A binding site made of β-strands and loops poses a mixed chemical problem: a partner must cover nonpolar side chains while accommodating the polar groups among them. The site studied here belonged to the UPF0250 protein J057_03875 from Gammaproteobacteria, and the binder was a 119-residue nanobody. All structures and changes in binding were computed rather than measured.

Target sequence: MSEPQPPKIEFPCDYVIKVIGNAAPDFQEFVVEVVERHAPGITEADVTLNESRQGRFTSVQVKIVATGEPQLKALFEELKASGRVHMVL

Starting nanobody: EVQLVESGGGVVQPGGSLRLSCAASGFTLSTTVNYWYRQAAGIERELIASILTPDVIYYVDSVKGRFTISRDNSENTMYLQMNSLRAEDTGLYYCAADDLLINPNAFYWGQGTLVTVSS

Residues are numbered sequentially along each chain, not by an antibody scheme. Each round made one mutation in the incumbent, the best binder design up to that point.

## Round 1: Leu52Tyr

Leu52, in the binder's CDR2, lay against target Phe57, His86 and Met87. With tyrosine there, the nanobody was predicted to bind more loosely. It could not be placed reliably on the target, so a poor fit of the larger ring was only a conjecture.

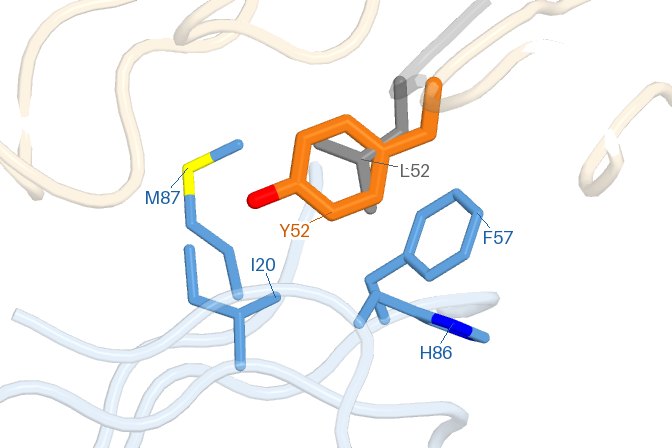
Leu52Tyr near target Ile20, Phe57, His86 and Met87, with the old side chain gray, the new one orange and target residues blue. Each close-up shows one of several predicted models, with close polar atoms joined by dashes; the description keeps to bonds found in a majority of the models.

## Round 2: Leu52Met

Methionine next replaced the same leucine against target Phe57, His86 and Met87. As a result, computed affinity decreased. Again no dependable binding geometry emerged. Since methionine is also nonpolar and similar in size, leucine's branched shape may have mattered.

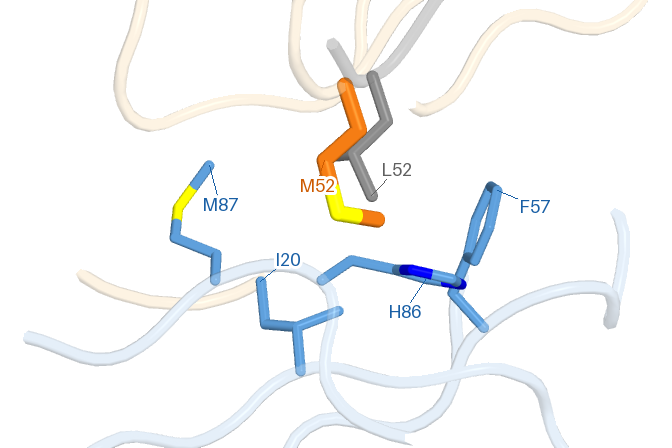
Leu52Met near target Ile20, Phe57, His86 and Met87.

## Round 3: Tyr35Val

Tyr35Val removed a CDR1 ring that rested on target Gln54. The mutation was expected to leave affinity about intact and was not retained. Valine only grazed Gln54, suggesting that the ring's contact contributed little.

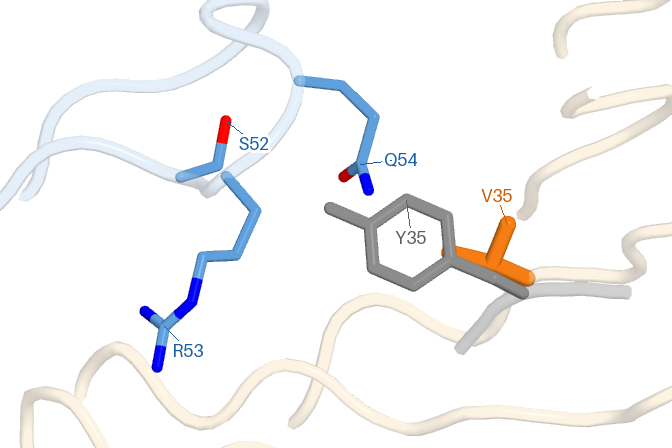
Tyr35Val beside target Ser52, Arg53 and Gln54.

## Round 4: Phe107Trp

Phe107Trp enlarged a CDR3 ring lying against target Arg53. By the model's reckoning, the variant was about as good a binder as the incumbent, which stayed. Tryptophan kept the contact, and the backbone of binder Asn105 gained a hydrogen bond to Arg53 without evident benefit. Either ring apparently sufficed.

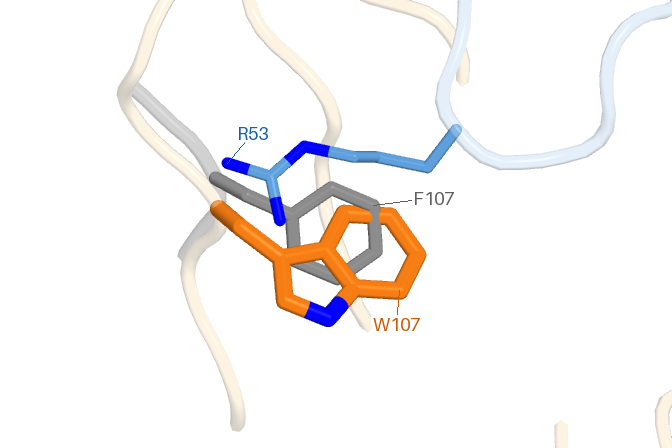
Phe107Trp beside target Arg53.

## Round 5: Val33Ile

Val33Ile added one carbon to a CDR1 side chain touching target Phe57. This variant was predicted to bind far more tightly and became the incumbent.

Isoleucine reached target Ile20 as well as Phe57. Binder Leu100, Leu101 and Ile102 gained contacts with target Phe57, Val19 and Leu89, respectively, while binder Tyr35 and Asp98 eased away from target Gln54 and Ser52. The extra carbon probably improved nonpolar packing, shielding more of the hydrophobic patch from water.

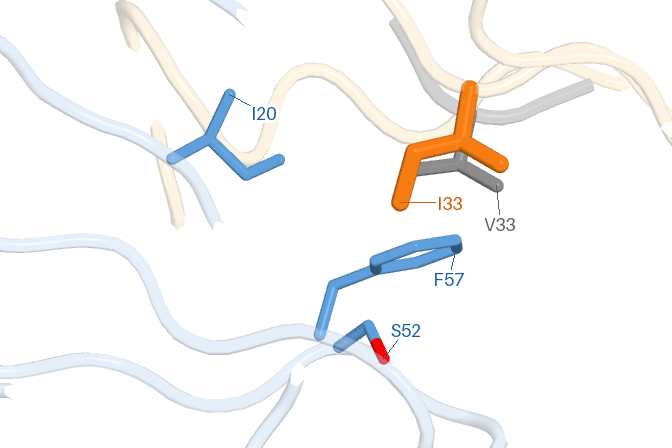
Val33Ile with target Ile20, Ser52 and Phe57.

## Round 6: Tyr35Arg

Tyr35Arg placed a positive charge where tyrosine now only brushed target Gln54. Modelled affinity fell sharply as a result, and the binding geometry became uncertain. Repulsion from Arg53 and Arg56 in the same target loop was one possible cause.

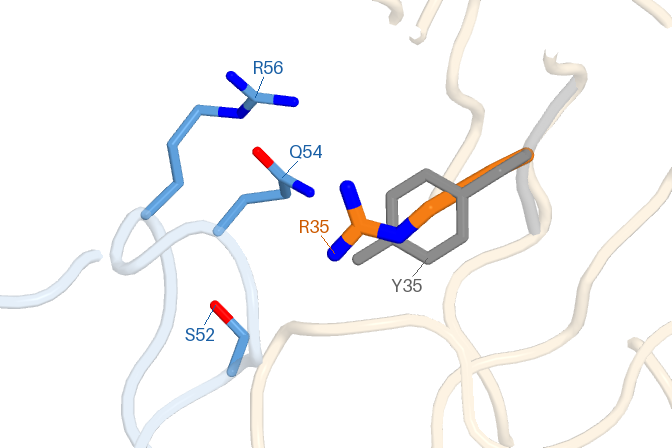
Tyr35Arg laid onto the earlier design's pose, with target Ser52, Gln54 and Arg56.

## Round 7: Thr53Phe

Binder Thr53, in CDR2, made only glancing contact with target His86 and Met87. Thr53Phe was expected to lower affinity greatly. No trustworthy complex was obtained, but a position at the margin of the interface may still have lacked room for a phenyl ring.

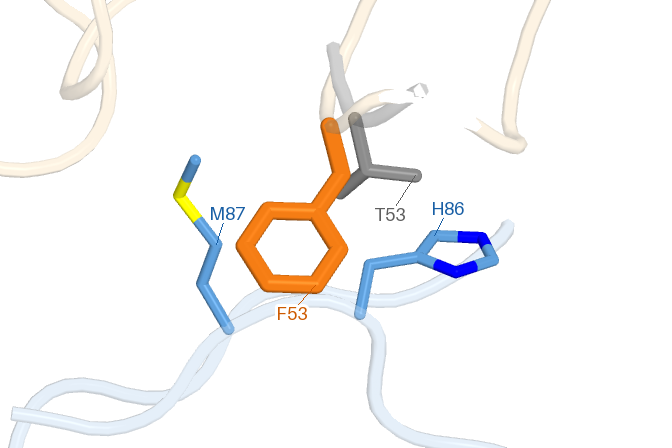
Thr53Phe near target His86 and Met87.

## Round 8: Tyr58Asn

Tyr58Asn exchanged a CDR2 ring resting on target Arg56 for a small amide. The model rated the variant a weaker binder than the incumbent. Asparagine still touched Arg56, and binder Tyr35 regained target Gln54, but the amide probably could not replace the broad aromatic face that suits arginine.

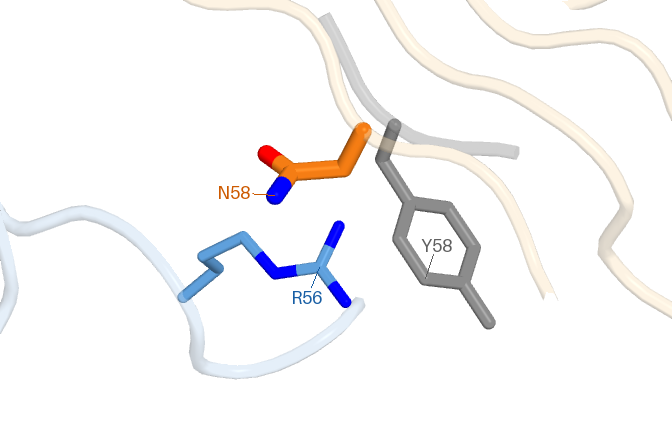
Tyr58Asn beside target Arg56.

## Round 9: Leu100Trp

Leu100, in CDR3, nestled among target Ile20, Asn50, Glu51, Ser52, Phe57 and Ser59, its backbone hydrogen-bonded to Ser59. With tryptophan in its place, predicted binding was looser.

The indole kept those neighbours and added Thr58, but the bond to Ser59 disappeared. Binder Ile33 and Leu52 lost target Ile20, and binder Leu47 lost target Gln54. New hydrogen bonds from binder Ser50 to target Arg56, and from the binder's Leu101 backbone to target Lys18, apparently did not compensate for the disturbance.

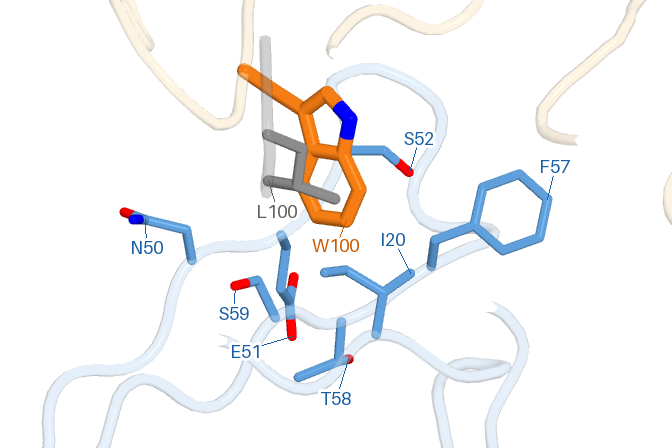
Leu100Trp among target Ile20, Asn50, Glu51, Ser52, Phe57, Thr58 and Ser59.

## Round 10: Asp98Glu

Asp98Glu lengthened a CDR3 acid that was hydrogen-bonded to the backbone of target Arg53. As a result, computed affinity increased, and Val33Ile/Asp98Glu became the incumbent.

Glutamate preserved the bond while settling against target Ser52 and Arg53, plausibly because of its longer reach. Binder Tyr35 recovered target Gln54, although binder Leu101, Ile102 and Pro104 lost their respective contacts with target Val19, Leu89 and Asn50.

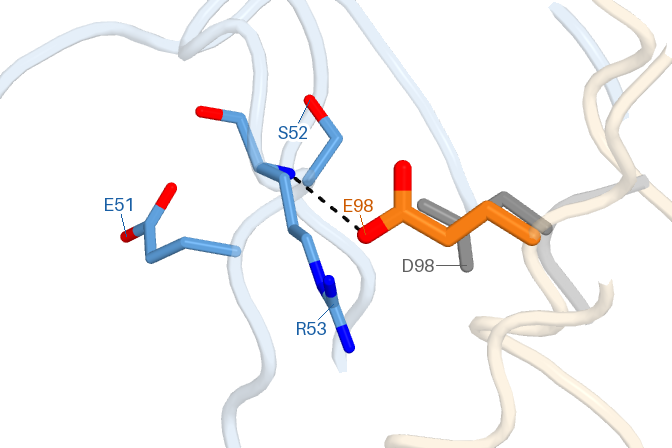
Asp98Glu beside target Glu51, Ser52 and Arg53.

## Round 11: Leu100Tyr

Leu100Tyr replaced the leucine that touched target Ile20, Glu51, Ser52, Phe57 and Ser59. The mutation was expected to reduce affinity severely, and the variant had no well-defined placement. Together with the tryptophan result, this suggested that rigid aromatic rings fitted poorly here, though size alone could not explain tyrosine's larger penalty.

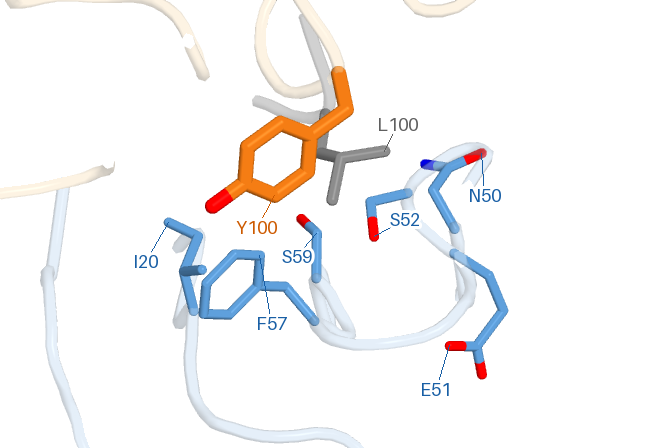
Leu100Tyr with target Ile20, Asn50, Glu51, Ser52, Phe57 and Ser59.

## Round 12: Thr31Ile

Thr31Ile altered a CDR1 residue that scarcely reached target Met87. In the model, the variant bound about as well as the incumbent, and it was not carried forward. Isoleucine merely skimmed Met87 and Leu89, probably burying too little surface to matter. Binder Pro104 regained target Asn50, while binder Leu100 and Leu101 lost target Ile20 and Met87, respectively.

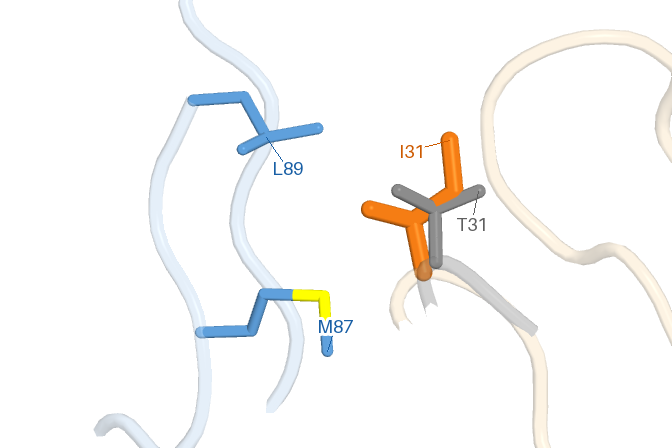
Thr31Ile near target Met87 and Leu89.

## Round 13: Tyr35Arg

Tyr35Arg was now made in Val33Ile/Asp98Glu, where the tyrosine again rested on target Gln54. The variant was predicted to bind much more loosely. Arginine kept that contact, so the contacts did not explain the loss. Because valine had been tolerated, the added charge was a likelier cause than the missing ring.

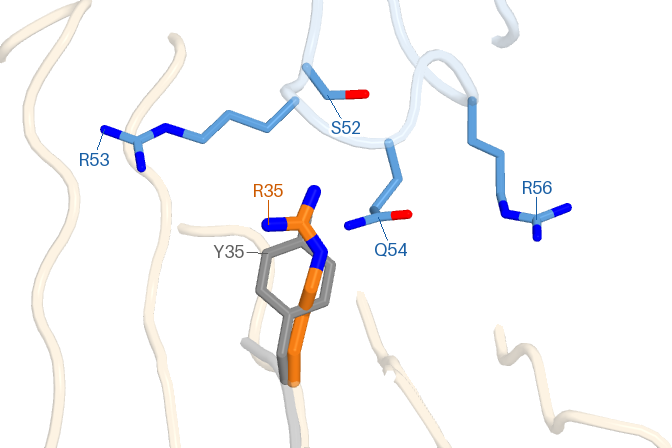
Tyr35Arg with target Ser52, Arg53, Gln54 and Arg56.

## Round 14: Val56Tyr

Val56, in CDR2, touched both Phe57 and His86 of the target. On mutation to tyrosine, modelled affinity decreased. The new side chain lay against His86 and hydrogen-bonded to it, but gave up Phe57. The nonpolar contact was perhaps worth more than a bond formed in competition with water.

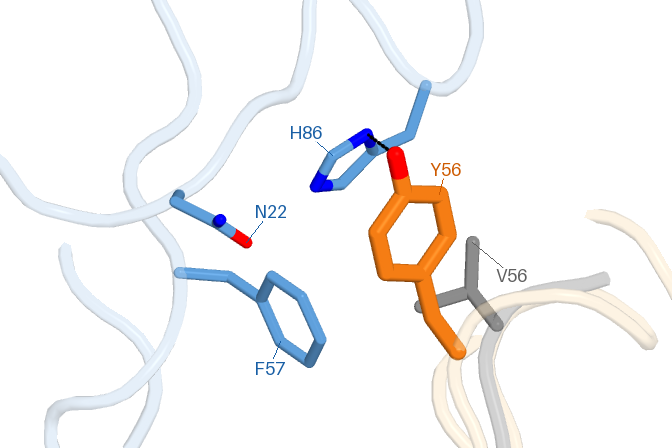
Val56Tyr near target Asn22, Phe57 and His86.

## Round 15: Leu52His

Leu52His put an imidazole where leucine contacted target Ile20, Phe57, His86 and Met87. It was expected to weaken affinity greatly, and the model could not settle on a bound arrangement. Like tyrosine and methionine, histidine lacked leucine's shape, and burying its polar ring may have cost still more.

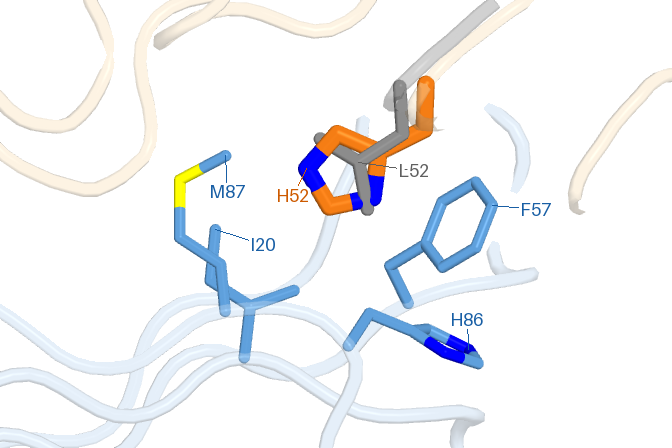
Leu52His near target Ile20, Phe57, His86 and Met87.

## Round 16: Asn105Pro

Asn105Pro changed a CDR3 residue that lightly touched target Asn50. By the model's reckoning, this was a far stronger binder, and it became the incumbent.

Proline pressed against Asn50, which also gained hydrogen bonds with binder Asn103 and the backbone of binder Leu100. Binder Thr31 reached target Leu89, while binder Leu100 and Leu101 lost target Ile20 and Met87, respectively. Proline restricts backbone rotation and may have held the loop in a shape suited to Asn50.

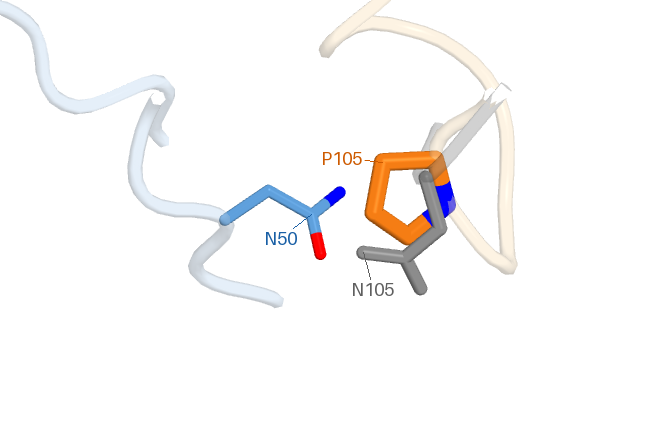
Asn105Pro beside target Asn50.

## The resulting design

The best design was Val33Ile/Asp98Glu/Asn105Pro. It had a confidently modelled interface and was predicted to bind far more tightly than the starting nanobody.

Final sequence: EVQLVESGGGVVQPGGSLRLSCAASGFTLSTTINYWYRQAAGIERELIASILTPDVIYYVDSVKGRFTISRDNSENTMYLQMNSLRAEDTGLYYCAAEDLLINPPAFYWGQGTLVTVSS

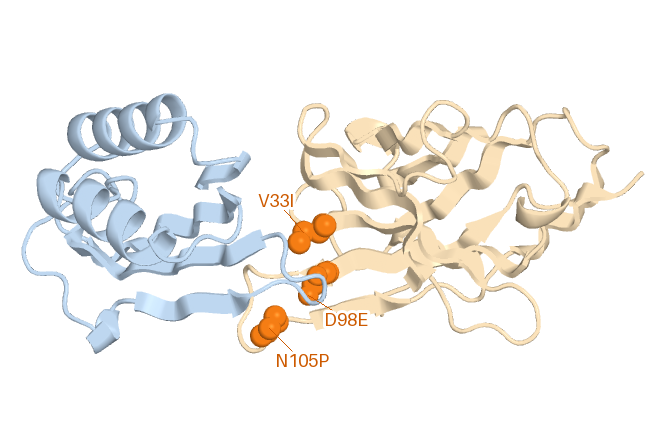
The final complex, with the target pale blue, the binder pale orange and the Val33Ile/Asp98Glu/Asn105Pro side chains as orange spheres.

## What the target wanted

The predictions favored branched aliphatic side chains at binder positions 33, 52, 56 and 100, gathered around target Phe57 and its neighbours Ile20, His86 and Met87. Isoleucine was preferred to valine at 33, while Leu52, Val56 and Leu100 outperformed every replacement tried.

Along the target's polar stretch, they favored binder Glu98 reaching the Arg53 backbone, an aromatic ring at binder position 58 against Arg56, and Pro105 in a CDR3 loop hydrogen-bonded to Asn50. Binder position 107 accepted phenylalanine or tryptophan, 35 tyrosine or valine, and 31 threonine or isoleucine. Framework Tyr37 and Leu47 contacted target Gln54 but were never varied.

The predictions disfavored the aromatic replacements tried at binder positions 52, 53, 56 and 100, as well as methionine at 52, asparagine at 58 and arginine at 35. The computed gains came from one-carbon extensions and a proline in the loop, whereas larger rings brought none.